Nanobody edits against a Paenibacillus integrase domain

The target is a phage integrase SAM-like domain-containing protein from Paenibacillus: MSMIKEFEDWLIGNDNKILGRKLSKSSAYKYSRAINTISQDMIKEGLFEKSFYTNTSLQEIEKDILFIKNNKFFISKNQTGHNMYSVALDHFISFLQERD

The starting nanobody, numbered sequentially along its chain, is: QVQLVESGGGLVQAGGSLRLSCAASGITDFIGIMAWYRQDPGKQRALVARIDYRGSTKYDDSVKGRFTISRDNAKNTVHLQMNSLKPEDTAVYYCNAARGLSGEDYWGQGTQVTVSS

Co-folded model of the target and the binder:
Amino acid sequence: MSMIKEFEDWLIGNDNKILGRKLSKSSAYKYSRAINTISQDMIKEGLFEKSFYTNTSLQEIEKDILFIKNNKFFISKNQTGHNMYSVALDHFISFLQERD
Amino acid sequence: QVQLVESGGGLVQAGGSLRLSCAASGITDFIGIMAWYRQDPGKQRALVARIDYRGSTKYDDSVKGRFTISRDNAKNTVHLQMNSLKPEDTAVYYCNAARGLSGEDYWGQGTQVTVSS
């Protein structure tokens, strides 16, 4: 099972013990795809070789998220997207922490 | 307004060392990649060294083991320590900063490095 499918299932299923609730299928789809969108932005700029879903460690992702959340172009994109991207990143960290 | 200001260039004998510095001003968020390029007469600018926000570095093969790139994220400053200099290292060295998550990148005016035999 691909990590994007695992994350989507985690968002809607009972396996999401950190969140304490499940999300709608629509929200889970939105957040799982937001992680891929951020990955593609990072690849386009030469900062990633592969998406978050292909090559992620908890140590590296914390550095990546710190950079992303403090980047002014991300902040603007996130505001326009009503925090969809920052919420997706927060859920993704929780998912990775529960997997480990 | 973003400005990159290089310093530390000059004339040095072969086998010597120089330390280039570049300070970015007018930018307060993170810079994704800082880099040094050099331009030989009649050629295009070529990457010498780059360092990303994680501290991960890449070097041109011709300078590996002799040059070290470092950055100070708090000051938005990048340095290039150049040891064991050769006449072939003679070039104008340019500082480059790519903000990341956009196509924005910025260039300094360049600093001349001349290595005499």
């Amino acid at each position: 099972m691909s990590m994007i499918k695992e994350f989507e299932d985690w968002l809607i299923g009972n396996d999401n013990k950190i969140l304490g609730r499940k999300l709608s299928k629509s929200s889970a789809y939105k957040y799982s795809r937001a992680i891929n969108t951020i990955s593609q932005d990072m690849i386009k700029e030469g900062l990633f070789e592969k998406s978050f879903y292909t090559n992620t460690s908890l140590q590296e992702i914390e550095k990546d998220i710190l950079f992303i959340k403090n980047n002014k172009f991300f902040i603007s994109k996130n505001q326009t997207g009503h925090n969809m991207y920052s919420v997706a990143l927060d859920h993704f960290i929780s998912f990775l922490q529960e997997r480990d | 307004q973003v400005q990159l200001v290089e310093s530390g260039g000059g004339l040095v004998q072969a086998g010597g060392s120089l330390r280039l510095s570049c300070a970015a001003s007018g930018i307060t968020d993170f810079i994704g990649i800082m880099a040094w390029y050099r331009q030989d007469p009649g050629k295009q600018r070529a990457l010498v060294a780059r360092i990303d926000y994680r501290g991960s570095t890449k070097y041109d093969d011709s300078v590996k083991g002799r040059f070290t790139i470092s950055r100070d994220n708090a000051k938005n400053t990048v340095h290039l320590q150049m040891n064991s200099l050769k006449p072939e290292d003679t070039a104008v060295y340019y500082c480059n900063a790519a903000r990341g998550l956009s196509g924005e990148d910025y260039w300094g005016q360049g600093t001349q490095v001349t290595v005499s035999s």

All structures and binding effects here are computed, not measured.

The first mutant makes Asp52Leu and Ser56Asp in CDR2, where Asp52 grazes target Leu47 and Ser56 has no steady partner. Predicted affinity drops sharply, and the parent stays. No reliable pose emerges, though Asp56 may sit badly near target Glu49.

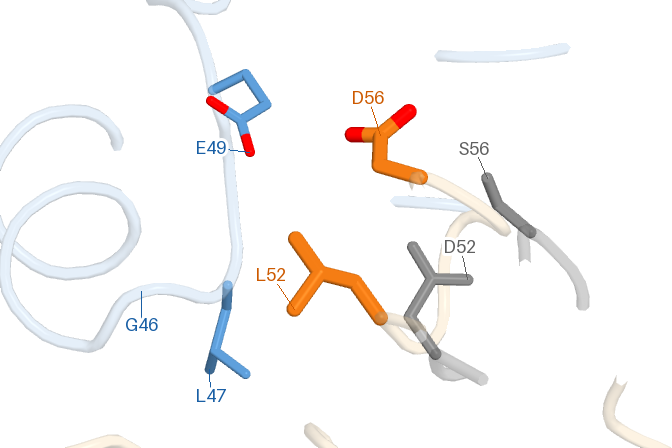
Asp52Leu and Ser56Asp by target Gly46, Leu47 and Glu49, with old side chains gray, new ones orange and the target blue. The close-ups each come from a single predicted structure, whose polar contacts are dashed; the discussion ignores those that don't recur across predictions.

Next come Gly32Arg in CDR1 and Gly103Phe in CDR3. Gly32 brushes target Leu47 and Phe67, and Gly103 brushes Glu45. Swapped into the parent, they impair predicted binding and are dropped. The pose is uncertain; replacing two glycines could restrict the loops.

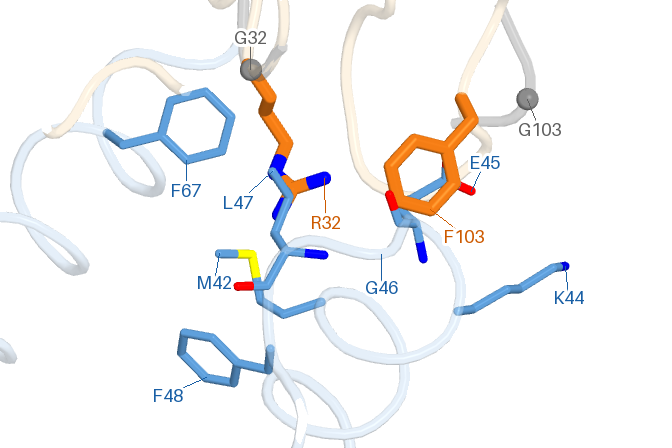
Gly32Arg and Gly103Phe, laid onto the parent's pose, near target Glu45, Leu47 and Phe67.

Asp52Leu returns with Arg99Asn in CDR3, where Arg99 lies against target Lys72, positive beside positive. The pair helps modelled binding, and this mutant becomes the parent. The pose shifts: Leu52 packs against target Glu49, Asn99 meets Glu45, and binder Asp29 gains a hydrogen bond to Asn71 while nearing Glu45. Relief of charge repulsion is a plausible reason. Leu52 is evidently tolerable, so the first mutant probably suffered from Asp56 or from keeping Arg99.

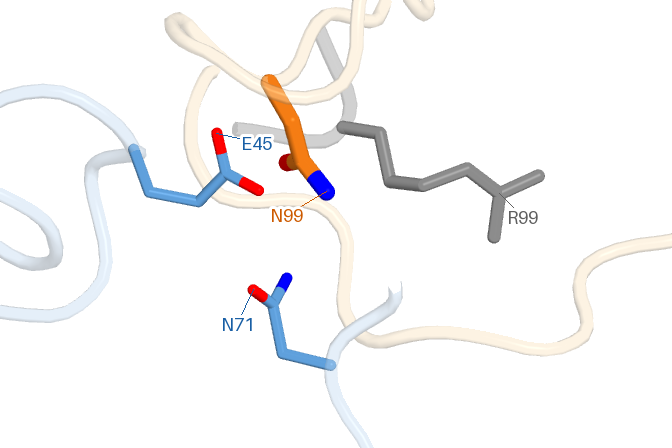
Arg99Asn by target Glu45 and Asn71, with the old binder laid onto the new pose.

Leu52Ile is paired with Leu101Phe in CDR3. Leu52 rests on target Glu49, while Leu101 nestles among Asp41, Lys44 and Phe73 and bonds to Glu45 through its backbone. This mutant is predicted to bind far more loosely and is set aside. It has no dependable pose. The ring may be too large, but Ile52 could also be responsible.

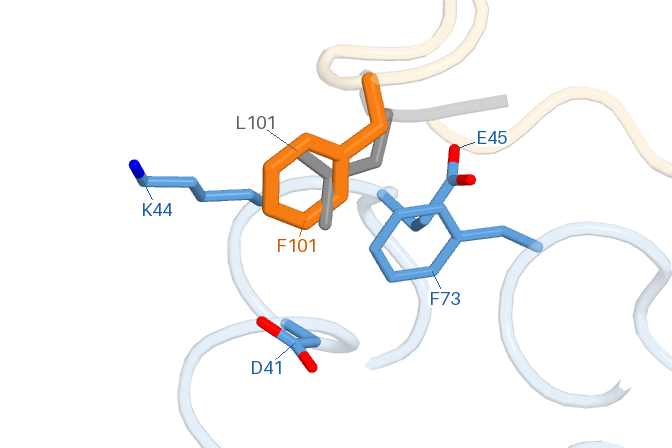
Leu101Phe among target Asp41, Lys44, Glu45 and Phe73.

The next mutant carries Asp29Ser in CDR1 and Asn99Arg. Asp29 hydrogen-bonds to target Asn71 and the Lys72 backbone, and Asn99 touches Glu45. Computed affinity goes down, so neither is kept. In a different pose, Ser29 has no steady partner and Arg99 lies on target Asn70. This fits a preference for a neutral residue at 99, without isolating it.

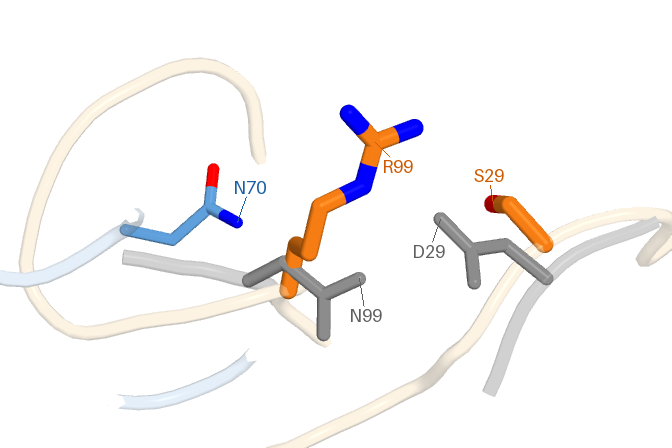
Asp29Ser and Asn99Arg near target Asn70, with the old binder laid onto the new pose.

Asp29Ser, again removing the aspartate beside target Asn71 and Lys72, now accompanies Ser102Tyr in CDR3. Ser102 holds target Glu45 through both backbone and hydroxyl. The edits severely impair predicted binding, and the parent stands. No pose is convincing, but tyrosine probably cannot reproduce serine's short-range grip on the carboxylate.

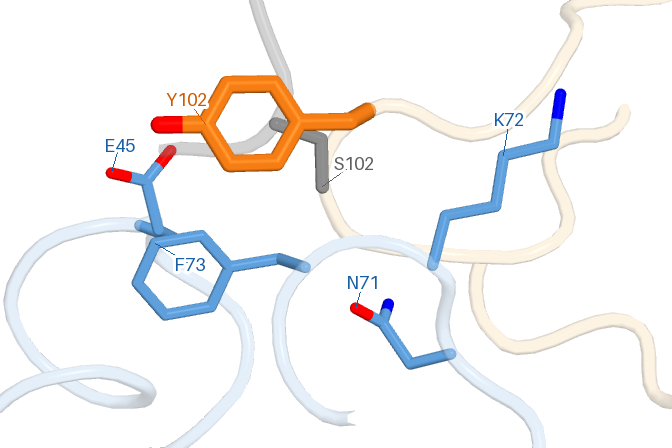
Ser102Tyr near target Glu45, Asn71, Lys72 and Phe73.

Ala98Thr and Ser102Val alter two CDR3 residues by target Glu45, which Ala98 only skims and Ser102 bonds twice. Modelled binding suffers badly, and both are discarded. Neither new residue keeps a steady contact. Valine has no hydroxyl to offer Glu45, which likely contributes.

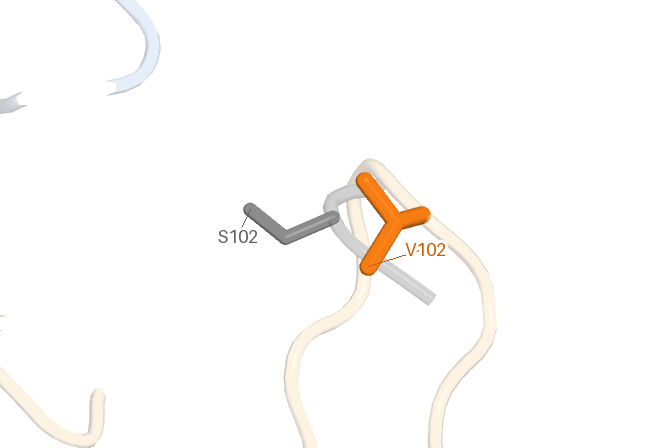
Ser102Val, with the old binder laid onto the new pose and no target residue close enough to draw.

In CDR1, Thr28Ile and Ile33His replace marginal contacts: Thr28 with target Asn70 and Lys72, Ile33 with Lys44 through Gly46. The mutant is expected to bind much more weakly, leaving the parent unchanged. There is no trustworthy pose, and such light contacts do not explain the loss.

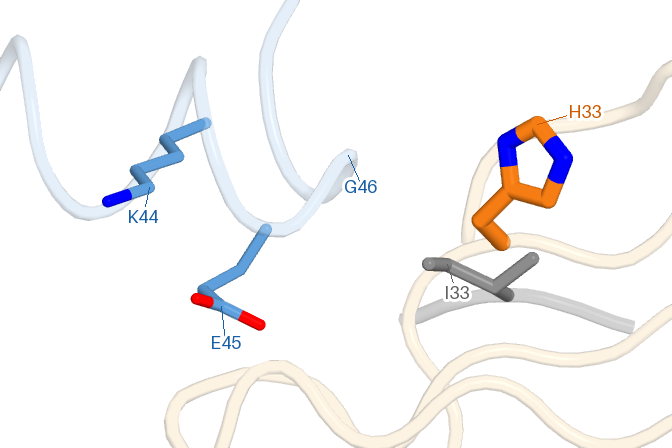
Ile33His beside target Lys44, Glu45 and Gly46.

Phe30Pro in CDR1 comes with Gly100Arg in CDR3. Phe30 spreads over target Glu45, Leu47, Phe67 and Asn71, and the Gly100 backbone bonds to Glu45. Predicted affinity rises, making this the new parent. Pro30 touches only Phe67, Arg100 keeps the backbone bond, and binder Asp29 is no longer close to Glu45. Proline may stiffen CDR1, and arginine may suit the acidic surroundings, although it forms no salt bridge. The credit cannot be divided.

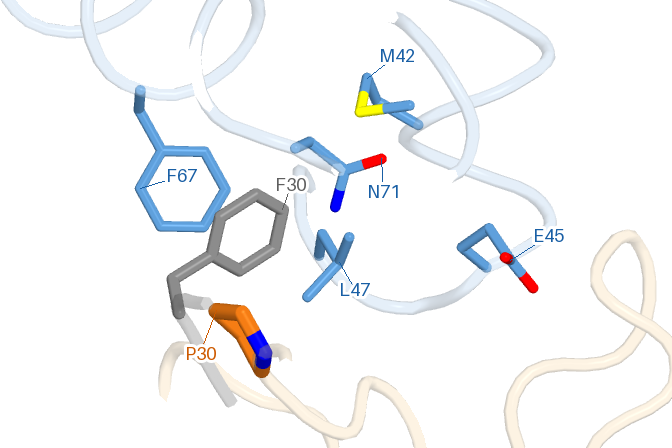
Phe30Pro by target Glu45, Leu47, Phe67 and Asn71.

Gly32Tyr and Arg100Glu follow. Gly32 barely reaches target Glu45 through Leu47, and Arg100 makes its backbone bond to Glu45. Placed in the parent, they greatly weaken predicted binding and are rejected. Tyr32 actually packs broadly and hydrogen-bonds to target Asn71, while Glu100 keeps the bond and touches Lys44. However, binder Thr28 and Asp29 each lose a hydrogen bond. Tyrosine may displace CDR1, or Glu100 may be repelled by Glu45.

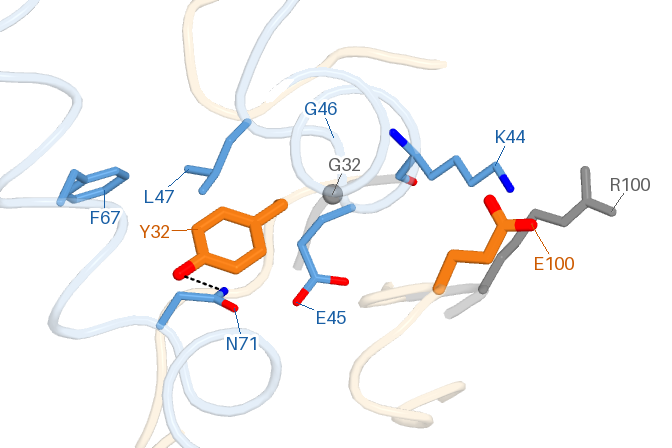
Gly32Tyr and Arg100Glu near target Lys44, Glu45, Leu47, Phe67 and Asn71.

Asp29Leu is combined with Leu101Phe. Asp29 bonds to target Asn71 and Lys72, and Leu101 sits among Asp41, Lys44, Glu45 and Phe73. The pair hurts computed binding severely and is not retained. No pose settles. A second loss involving Phe101 suggests crowding, though Leu29 also removes a polar group.

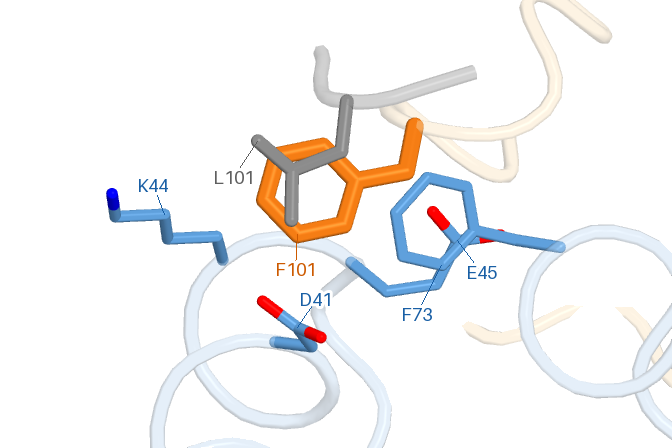
Leu101Phe against target Asp41, Lys44, Glu45 and Phe73.

Thr28Tyr and Leu101Glu change a threonine now hydrogen-bonded to target Lys72 and the leucine tucked against Phe73. Binding is predicted to be far looser, so the parent remains. The pose is unresolved, but a carboxylate between target Asp41 and Glu45 would probably be repelled.

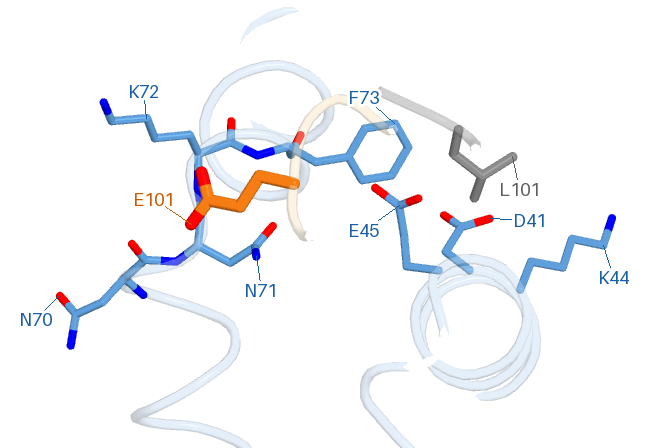
Leu101Glu, laid onto the parent's pose, near target Asp41, Lys44, Glu45 and Phe73.

Asn99Lys and Ser102Val both replace partners of target Glu45, which Asn99 packs against and Ser102 hydrogen-bonds. Expected affinity falls steeply, and neither edit survives. No credible pose appears. The mutant loses the hydroxyl and restores positive charge at 99, and either could be costly.

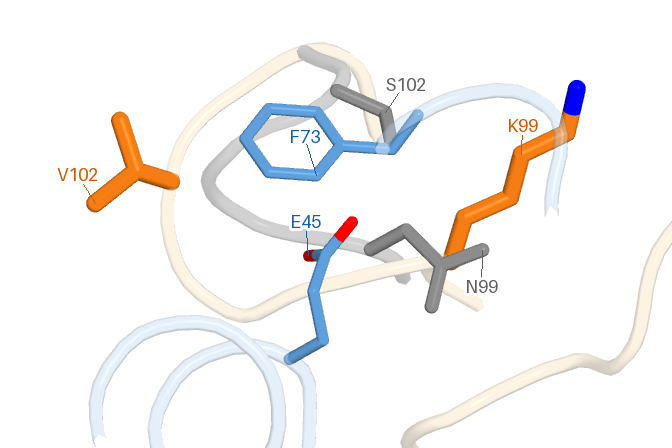
Ser102Val and Asn99Lys, laid onto the parent's pose, by target Glu45 and Phe73.

Asp29Tyr and Leu52Arg replace the aspartate bonded to target Asn71 and Lys72 and the leucine on Glu49. Together they leave predicted binding essentially unaltered, and the parent is kept. Tyr29 finds no steady partner, whereas Arg52 forms a salt bridge with target Glu49 and bonds to the backbones of Ile43 and Phe48. Gains in CDR2 may offset losses in CDR1.

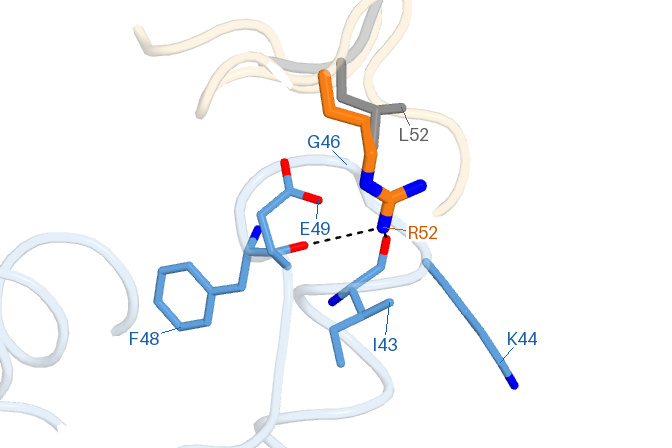
Leu52Arg near target Ile43, Gly46, Phe48 and Glu49.

Thr28Ile and Leu101Tyr remove the hydroxyl that bonds target Lys72 and the leucine among Asp41, Lys44, Glu45 and Phe73. Modelled binding is badly hurt, and the edits are dropped. With no firm pose the cause is uncertain, but another aromatic at 101 fits the idea of limited room.

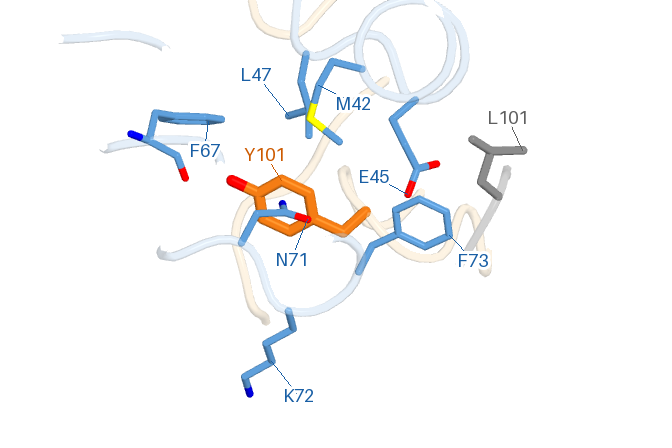
Leu101Tyr, laid onto the parent's pose, near target Glu45, Phe67, Asn71 and Phe73.

Thr28Tyr, at the threonine bonded to target Lys72, is tried with Arg54Trp in CDR2. Arg54 forms a salt bridge with target Asp64, bonds to the Leu47 backbone and packs on Phe48 and Glu49. The mutant is predicted to bind more loosely and is passed over. Tyr28 makes no lasting contact. Trp54 covers target Gly46, Phe48 and Glu49 and bonds to the Phe48 backbone, but this may not repay the lost salt bridge.

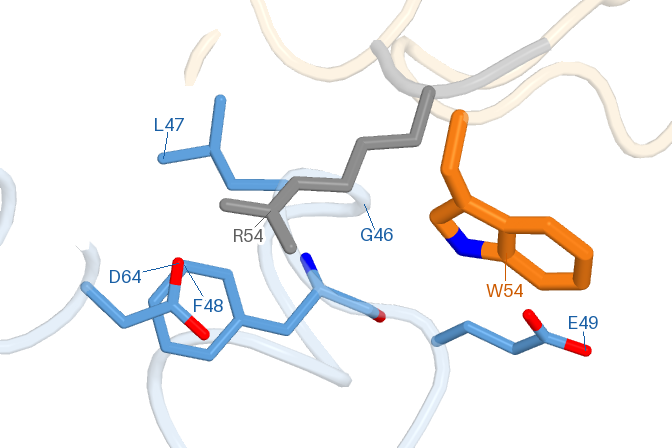
Arg54Trp near target Leu47, Phe48, Glu49 and Asp64.

Asp29Ser is paired with Leu101Ile. Asp29 bonds to target Asn71 and Lys72, and Leu101 contacts Asp41, Lys44, Glu45 and Phe73. Predicted affinity goes up, and both edits are carried forward. Ile101 preserves leucine's contacts, Ser29 rests against Lys72, and binder Pro30 reaches Asn70 while Ile33 and Leu52 reach Gly46. A subtly better fit is plausible, though neither edit is isolated. Ser29 is tolerated here, suggesting that its earlier partners, Arg99 and Tyr102, drove those losses.

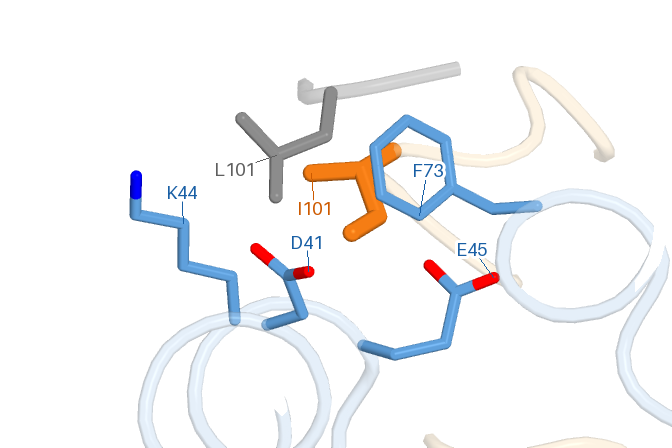
Leu101Ile among target Asp41, Lys44, Glu45 and Phe73.

This mutant is the best overall, with a confidently modelled interface and far better predicted binding than the start. It carries Asp29Ser, Phe30Pro, Asp52Leu, Arg99Asn, Gly100Arg and Leu101Ile: QVQLVESGGGLVQAGGSLRLSCAASGITSPIGIMAWYRQDPGKQRALVARILYRGSTKYDDSVKGRFTISRDNAKNTVHLQMNSLKPEDTAVYYCNAANRISGEDYWGQGTQVTVSS

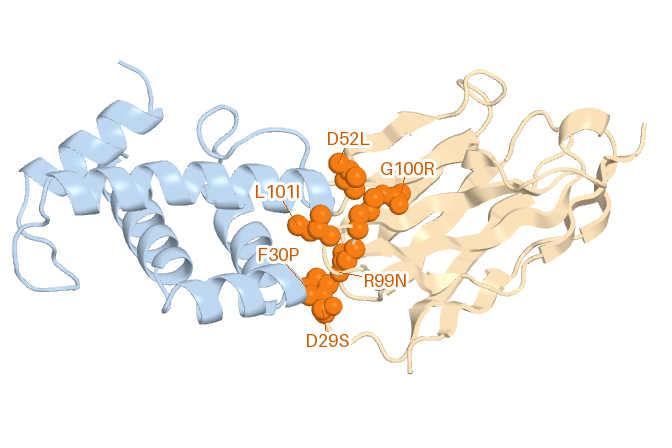
The final complex, with the target pale blue, the binder pale orange and side chains changed from the start as orange spheres.

The predictions favor a CDR3 wrapped around target Glu45, with backbone hydrogen bonds from binder positions 100 to 102, a serine hydroxyl at 102 and a neutral asparagine at 99. Position 101 suits a branched aliphatic side chain, here isoleucine, against target Asp41, Lys44 and Phe73. Binder Glu104 adds a salt bridge to target Lys72.

In CDR2, the favored arrangement has Arg54 paired with target Asp64, Tyr53 on Leu47 and Phe67, and Ser56 bonded to Glu49, with leucine or possibly arginine at 52. CDR1 does well with compact residues: Ser29 by target Lys72 and Pro30 on Phe67 and Asn70.

Since every edit came in a pair, the cautions are inferences. The predictions argue against aromatics at 101, acids at 56, 100 or 101, positive charge at 99, bulk at 28 or 32, and giving up Ser102 or Arg54.